# Mutations in a nanobody modelled against a PadR family regulator

The starting design was a 118-residue nanobody (VHH) positioned against helices and adjoining loops of a PadR family DNA-binding transcriptional regulator from Actinomycetes. All structures and binding effects described here were computed, not observed experimentally.

Target sequence: MTSRGNLSPVVLAVLALLAEGPRHAYGMQQLIKERGVDLVVNVRTRSGLHTALDRLVRDGLVRVHAVERAERRPERTLYAITETGREALLAAVRSGISAPAAEFPLFPAAVSFLHLLTPEDTLVHLRQRIEALRQQLDTTEAVLQASHKAYVPRLHLLEHEHRTAVVTAELAWLHGVCEDLETGELGWEPYC

Starting design: QVQLQESGGGLVQPGGSLRLSCAASGFTVGDYWMSWVRQAPGEGREWVSSISVGFGATYYADSVKGRFTIARDNVKNTLYLLMDSLKSDDTAVYYCARVSIEKAELSWGQGTQVTVSS

Structure prediction before any mutation:
């Protein structure tokens, strides 16, 4: 109750799926993939999903709706959202879009230690990153193109638009840094 | 094999009603974003209506809001378009489409002709 509005991305996704109706864990995992939620939420393991479900049940946001024992499948637990769960979901969505949270990604941390490399070694690795991000951008653009051809409303593509915007901005920054390294505008003597 | 087969088109008078069906095989309609798109003679494709994966939220073009209803039946694995208060402007070939976001693919049916004529 005290952590209202601070749900992890995995927990938020699970709660949002159950708001549509009762579901088994396997069905939720399939929907996460189909909707592209696993492109923005790390939910690739079954244990992560079950951990989230256990937390939600313990916190009273989700309940066991039924246990289906259809001929030797003892894991057919059907979960459902509670009214408290619906209220918590809305609060978490509001907070998630309004309040920037501290997220500690690896790349900015690694960048803060570039003095441990030579400028030449830095350039090699940043060029590799540029290539990897270009491939990610191509993949995301293919998804957006197919969705636009199918007339998927923009509302349902906003998370992909945001990912594209972030990768595009990083690419622009990377190109600038790489150019400054190539010309010598940016340079240093390695600390080690 | 993914297959989509539209039916239920035909000739109808203005103000009339039709129900289009899209029988699907090779996938479950509730697991995909599904759309109706139409194409009038000599024109490009025009989006008509969609139903979202999972939850089943429905969306309509302004030109058909209040007159058309999209629905699905996951038991029969069929998508529907219920068209009321038909106008001559609704004359077109109507296509059912499935979006496979993970594969960046669209799958289309053959289409069904709707003709609104007095």
């Amino acid at each position: 109750m005290t952590s209202r509005g601070n749900l992890s991305p995995v927990v938020l996704a699970v709660l949002a799926l159950l708001a549509e109706g009762p579901r088994h864990a396997y069905g939720m995992q399939q929907l996460i993939k189909e909707r592209g939620v696993d492109l923005v939420v790390n939910v690739r393991t079954r244990s992560g999903l079950h951990t989230a479900l256990d937390r939600l049940v313990r916190d009273g946001l989700v309940r066991v709706h039924a246990v289906e024992r259809a001929e030797r499948r003892p894991e057919r637990t059907l979960y459902a959202i509670t009214e408290t769960g619906r209220e918590a979901l809305l609060a978490a969505v509001r907070s998630g879009i309004s309040a920037p949270a501290a997220e500690f990604p690896l790349f900015p941390a690694a960048v803060s230690f570039l003095h441990l490399l030579t400028p030449e070694d830095t350039l090699v690795h940043l060029r590799q990153r540029i290539e990897a991000l270009r491939q990610q951008l191509d993949t995301t653009e293919a998804v957006l193109q197919a969705s636009h051809k199918a007339y998927v409303p923009r509302l349902h593509l906003l998370e992909h638009e945001h990912r594209t915007a972030v990768v595009t901005a990083e690419l622009a920054w990377l190109h600038g840094v790489c150019e400054d390294l190539e010309t010598g505008e940016l340079g240093w003597e390695p600390y080690c | 094999q993914v297959q989509l087969q539209e039916s239920g088109g035909g000739l109808v008078q203005p103000g009339g009603s039709l129900r289009l069906s899209c029988a699907a095989s090779g996938f479950t309609v509730g697991d995909y974003w599904m759309s109706w798109v139409r194409q009038a003679p000599g024109e490009g494709r025009e989006w008509v209506s969609s139903i979202s994966v999972g939850f089943g939220a429905t969306y309509y073009a302004d030109s058909v809001k209040g007159r058309f209803t999209i629905a699905r039946d996951n038991v029969k694995n069929t998508l529907y378009l219920l068209m009321d208060s038909l106008k001559s402007d609704d004359t077109a070939v109507y296509y059912c489409a499935r979006v496979s976001i993970e594969k960046a693919e669209l799958s289309w049916g053959q289409g069904t002709q709707v003709t609104v004529s007095s």

Numbering is sequential along each chain and follows no antibody scheme. The nanobody covered two patches. On a largely charged patch, binder Tyr32 (CDR1) lay against target Glu34, binder Val53 (CDR2) against target Arg35, and binder Phe55 against target Ala19 and Glu20. On a more hydrophobic patch, binder Trp33 and Tyr59 met target Pro153 and His156, binder Val99 and Leu106 (CDR3) met target Ala150, and framework residues Val37 and Trp47 met target Tyr151. Each round mutated the best design so far, called the reference.

Round 1. The Val53 to Ala variant was predicted to bind more tightly than the starting design and became the reference. Valine had rested against target Arg35, whereas alanine only grazed it. Reduced contact did not itself explain the gain, although the β-branched valine may have fitted this part of CDR2 poorly.

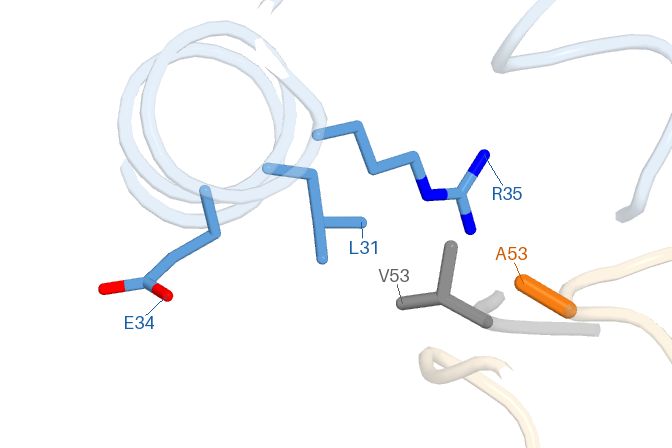
Binder Val53 (gray) to Ala (orange), with target Leu31, Glu34 and Arg35 in blue. Only one of the repeated predictions is pictured each time, with dashes for its possible hydrogen bonds; the text goes by what most predictions agree on, which may be fewer bonds.

Round 2. The computed consequence of Val99 to Phe was strengthened binding, and the mutation was kept. In CDR3, valine had reached only target Ala150, while the ring also covered target Ala146, Ser147 and Val152, probably burying more of this mostly nonpolar surface. Binder Glu102 also gained a salt bridge with target Lys33.

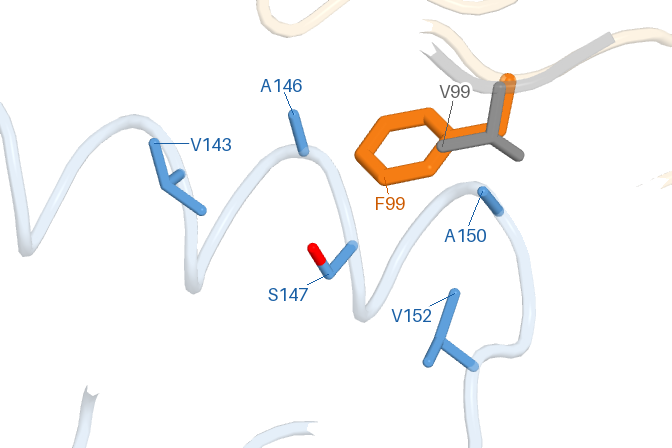
Binder Val99 to Phe, with target Ala146, Ser147, Ala150 and Val152.

Round 3. Phe55 to Tyr with Ile101 to Asn weakened predicted binding, and neither was kept. In CDR2, tyrosine largely lost phenylalanine's packing against target Ala19 and Glu20. In CDR3, asparagine stayed against target Glu34 and Arg35 and added a backbone hydrogen bond to the former, but lost target Val143, which binder Ala104 picked up. Both mutations added polarity where nonpolar side chains had packed, so either could have been responsible.

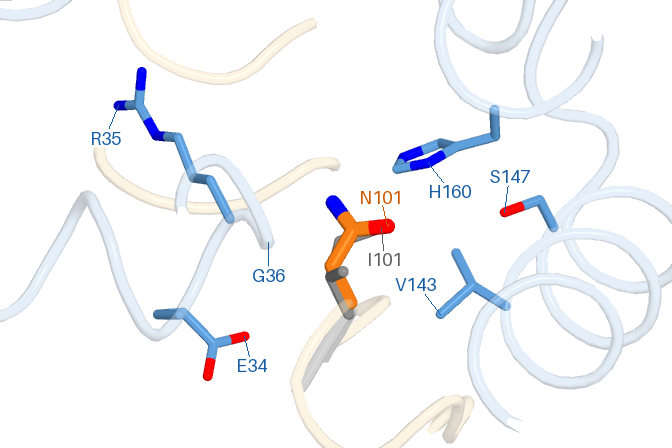
Binder Ile101 to Asn, with target Glu34, Arg35 and Val143.

Round 4. Introduced into the reference, Gly54 to Asn produced a loss in modelled binding and was dropped. This CDR2 glycine had only brushed target Glu20 and Arg35; asparagine leaned on the first and hydrogen-bonded to the second. Target Glu34 gained a hydrogen bond from binder Tyr32 and lost its bond to binder Ser100. The added contacts did not account for the result; the loop may have needed glycine's backbone freedom.

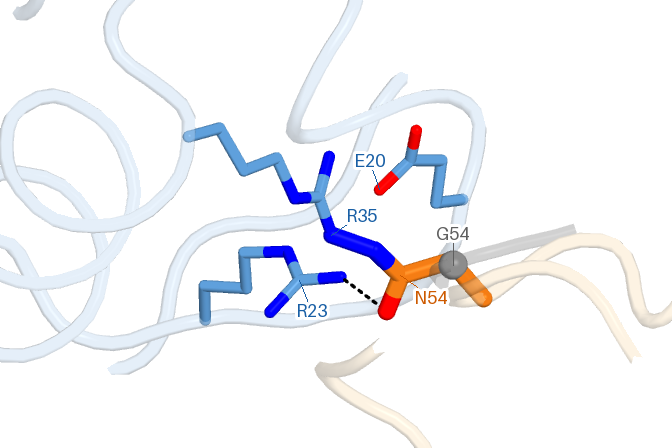
Binder Gly54 to Asn, with target Glu20, Arg23 and Arg35.

Round 5. The Ala53 to Tyr variant was predicted to bind about as tightly as the reference, so alanine stayed. Tyrosine restored packing against target Arg35 without evident benefit. Since so large a residue was tolerated, valine's disadvantage more likely lay in its shape than its size.

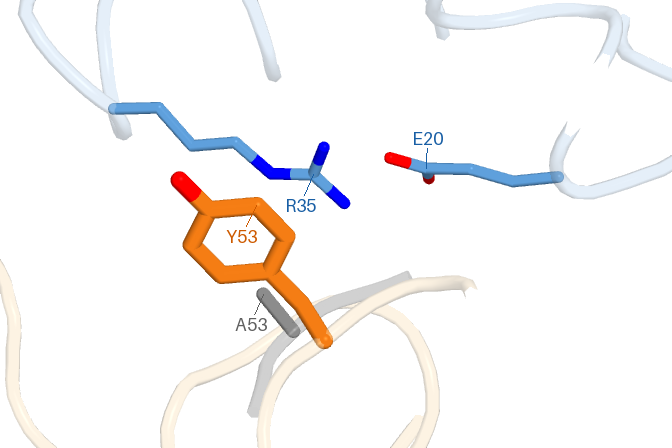
Binder Ala53 to Tyr, with target Glu20 and Arg35.

Round 6. The predicted consequence of Asp31 to Met with Ser100 to His was weakened binding, and the reference stood. In CDR1, methionine lay against target Gln30 and Leu31 but could not replace aspartate's salt bridge with target Arg23. In CDR3, histidine hydrogen-bonded to target Glu34 as serine had, while binder Glu102 lost its contacts with target Lys33 and Glu34. Lost charge pairing was a plausible cause, but the mutations were not separated.

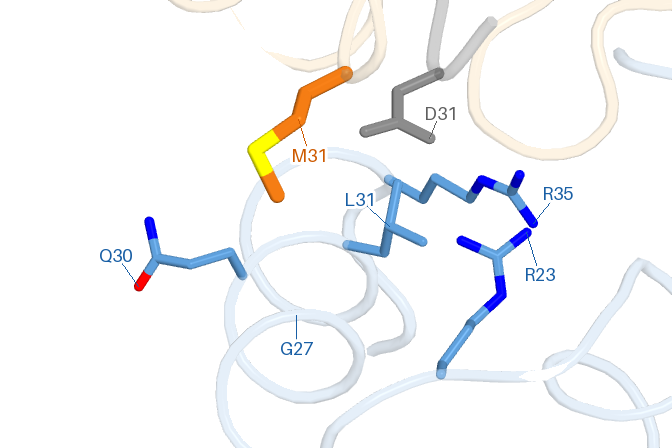
Binder Asp31 to Met, with target Arg23, Gln30 and Leu31.

Round 7. Trp33 to Val weakened computed binding and was discarded. This CDR1 tryptophan had spanned target Tyr151, Val152, Pro153 and His156 and hydrogen-bonded to the backbone of target Ala150. Valine reached only the histidine, and binder Phe55, Tyr59 and Ser100 also lost contacts. New ones from binder Ser50 and Ser52 apparently could not make up for the broad indole ring.

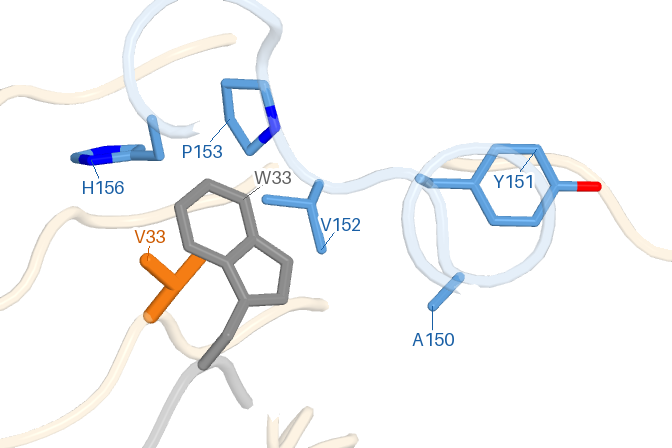
Binder Trp33 to Val, with target Ala150, Tyr151, Val152, Pro153 and His156.

Round 8. Placed in the reference, Phe99 to Leu produced essentially no net change in predicted binding, and phenylalanine stayed. Leucine lost target Val152 but still covered target Ala146, Ser147 and Ala150, while binder Ala104 gained packing against target Ala142. Reach along this helix therefore seemed to matter more than aromatic character.

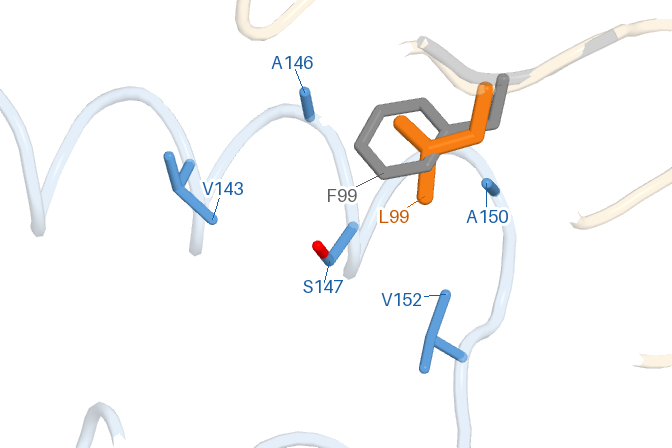
Binder Phe99 to Leu, with target Ala146, Ser147, Ala150 and Val152.

Round 9. The Tyr59 to Ser variant was modelled as binding about as tightly as the reference and was not adopted. The CDR2 tyrosine had rested on target Pro153 and hydrogen-bonded to target His156, whereas serine made no lasting contact. Those interactions were either dispensable or offset by accompanying shifts, which included new packing of binder Ile101 against target Val152.

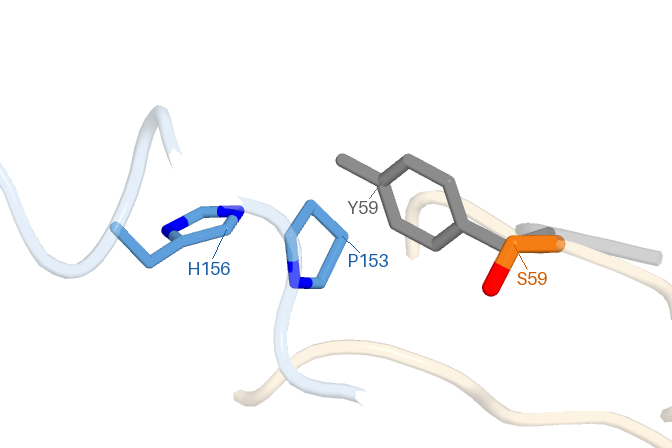
Binder Tyr59 to Ser, with target Pro153 and His156.

Round 10. The computed consequence of Phe99 to Tyr was roughly preserved binding, leaving the reference in place. Tyrosine retained the ring's packing and added hydrogen bonds to the backbone of target Val143 and to the backbone and side chain of target Ser147. These may only have repaid the cost of removing the hydroxyl from water.

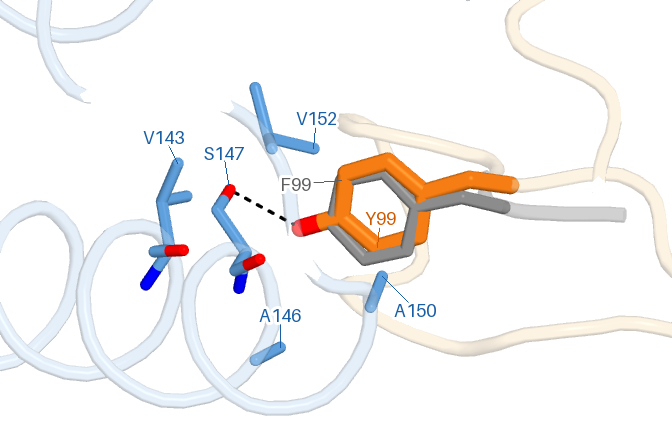
Binder Phe99 to Tyr, with target Val143, Ala146, Ser147 and Ala150.

Round 11. Gly30 to Trp with Leu106 to Ile strengthened predicted binding, and both were carried forward. In CDR1, glycine had scarcely reached target Arg35, whereas tryptophan lay across target Glu20, Gly21 and Arg23. In CDR3, isoleucine met target Ala150 as leucine had, and binder Glu102 gained a hydrogen bond to target Gln30. The surface newly covered by tryptophan offered a possible explanation, but neither mutation was tested alone.

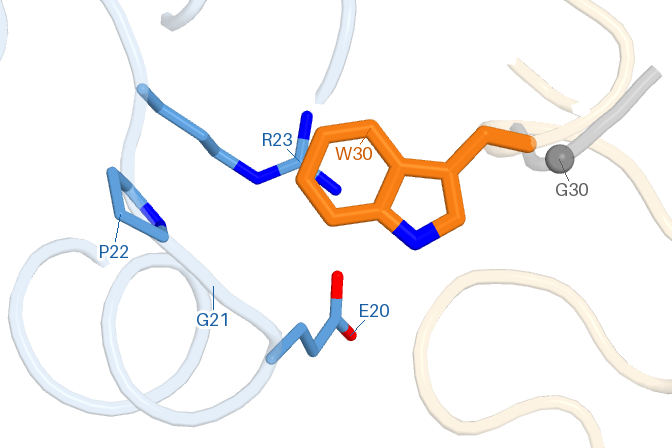
Binder Gly30 to Trp, with target Glu20, Gly21, Pro22 and Arg23.

Round 12. Introduced into the new reference, Glu102 to Thr produced little net change in modelled binding and was not kept. The CDR3 glutamate had formed a salt bridge with target Lys33 and a hydrogen bond with target Gln30, but sat near the negative charge of target Glu34. Threonine only hydrogen-bonded to that residue's backbone. Lost attraction and relieved repulsion may have cancelled.

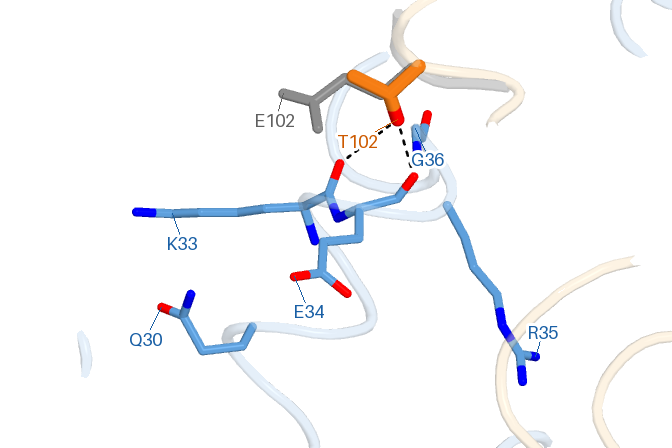
Binder Glu102 to Thr, with target Gln30, Lys33 and Glu34.

Round 13. The Ile101 to Thr variant was expected to bind about as tightly as the reference, so isoleucine remained. Threonine preserved the packing against target Arg35 and Val143 and added a main-chain hydrogen bond with target Glu34, while binder Glu102 lost its bond to target Gln30. A smaller, more polar β-branched residue apparently sufficed here.

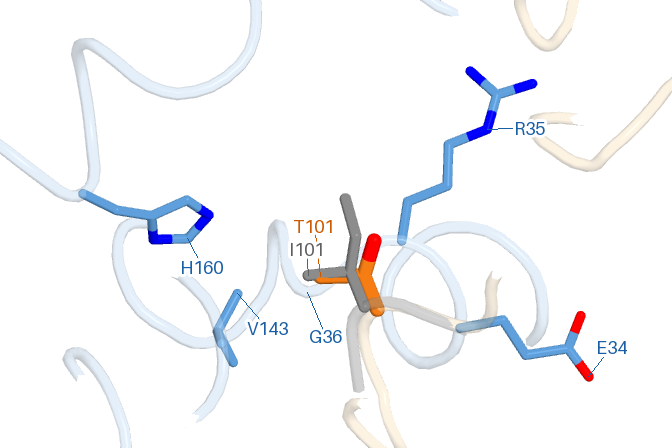
Binder Ile101 to Thr, with target Glu34, Arg35 and Val143.

Round 14. The modelled consequence of Phe55 to Met with Glu102 to Ser was weakened binding, and both were dropped. Methionine made no stable contact where the ring had covered target Ala19 and Glu20. Serine gave up target Gln30 and Lys33 but hydrogen-bonded to target Glu34. Because threonine had been tolerated at binder position 102, loss of the ring was the likelier cause, though it was not isolated.

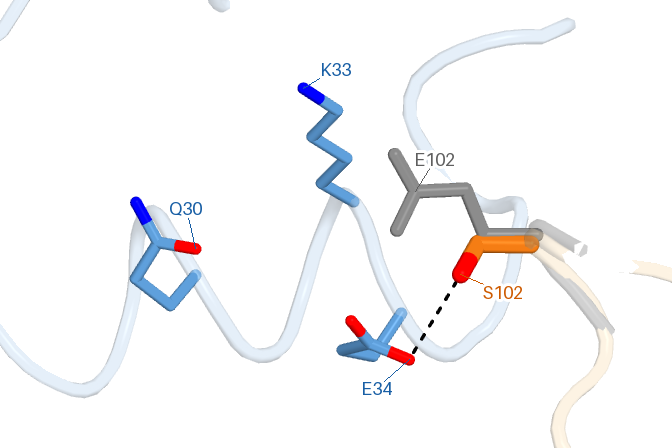
Binder Glu102 to Ser, with target Gln30, Lys33 and Glu34.

Round 15. Trp33 to Tyr with Ala104 to Phe weakened predicted binding, and the reference was retained. Tyrosine kept target Val152 and Pro153 and engaged target Tyr151, but lost target His156. In CDR3, phenylalanine pressed against target Ala142 and Val143, which alanine had only skimmed. Either the smaller ring at binder position 33 or the added bulk at 104 could have been unfavorable.

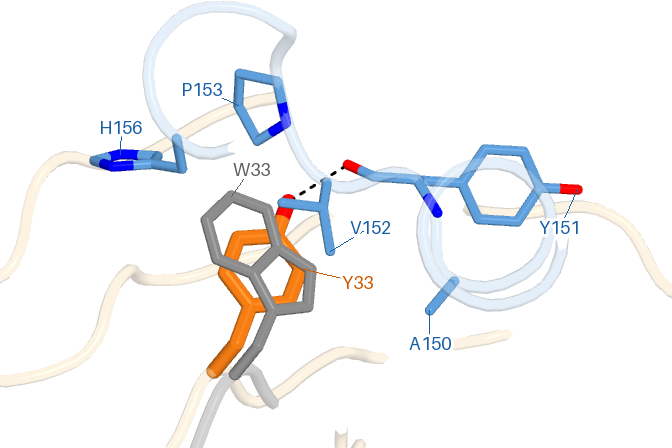
Binder Trp33 to Tyr, with target Tyr151, Val152, Pro153 and His156.

Round 16. Introduced together, Glu102 to Gly and Ile106 to Leu produced a gain in computed binding, and this variant became the reference. Glycine shed glutamate's side-chain interactions, including its repulsion with target Glu34, but kept the main-chain hydrogen bond to that residue. The restored leucine made only slight contact with target Ala150. Binder Ser100 and Ile101 gained hydrogen bonds to the backbone of target Glu34, and binder Asp31 gained a backbone hydrogen bond to target Arg35. A more flexible CDR3 may have settled closer, although each mutation's share was unresolved.

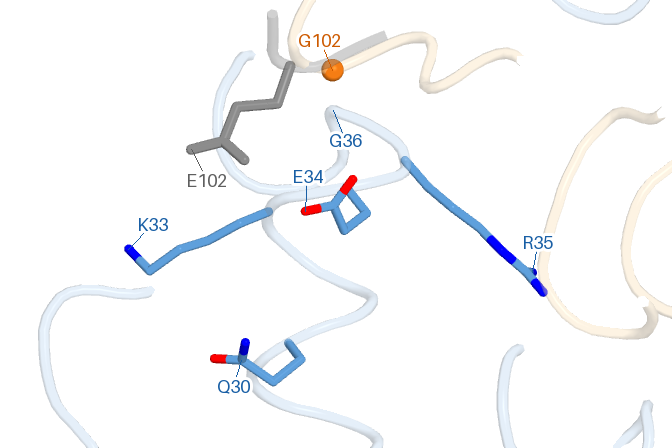
Binder Glu102 to Gly, with target Gln30, Lys33, Glu34 and Arg35.

Round 17. The Gly54 to Lys variant was predicted to bind less tightly than the reference and was rejected. Lysine lay against target Glu20, which glycine had hardly touched, and hydrogen-bonded to its backbone. However, binder Phe55 lost target Ala19, and binder Asp31 came near the like charge of target Glu20. As with asparagine, a side chain here appeared to disturb other contacts.

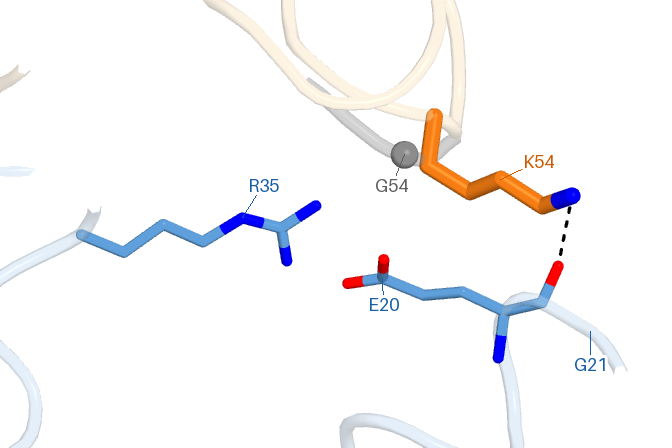
Binder Gly54 to Lys, with target Glu20, Gly21 and Arg35.

The best design overall came from round 16 and differed from the start by Gly30 to Trp, Val53 to Ala, Val99 to Phe and Glu102 to Gly. Its predicted binding was far better than that of the starting design, with moderate confidence in the modelled interface.

Final design: QVQLQESGGGLVQPGGSLRLSCAASGFTVWDYWMSWVRQAPGEGREWVSSISAGFGATYYADSVKGRFTIARDNVKNTLYLLMDSLKSDDTAVYYCARFSIGKAELSWGQGTQVTVSS

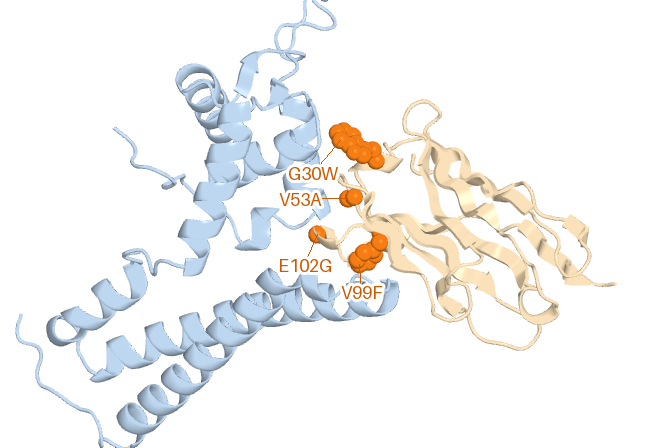
The final complex, with the target pale blue, the binder pale orange and side chains that differ from the start as orange spheres.

On the target's hydrophobic patch, the predictions favored broad packing. They preferred tryptophan at binder position 33, over target Val152, Pro153 and His156, and a side chain at binder position 99 large enough to span target Ala146, Ser147 and Ala150, where phenylalanine, leucine and tyrosine served similarly. Framework Trp47, never varied, lay against target Tyr151, while binder Tyr59 was replaceable.

On the charged patch, the favored binder placed Trp30 and Phe55 around target Glu20 and paired its Asp31 with target Arg23 and Arg35. Its Ser100, Ile101 and Gly102 hydrogen-bonded to the backbone of target Glu34, whose charge was met by binder Lys103. Most of these preferences rested on paired mutations and were correspondingly less certain. The predictions argued against valine at binder positions 33, 53 and 99, against replacing binder Gly54 with asparagine or lysine and, more tentatively, against giving up binder Asp31 or Phe55. Added hydrogen bonds alone did not reliably improve predicted binding.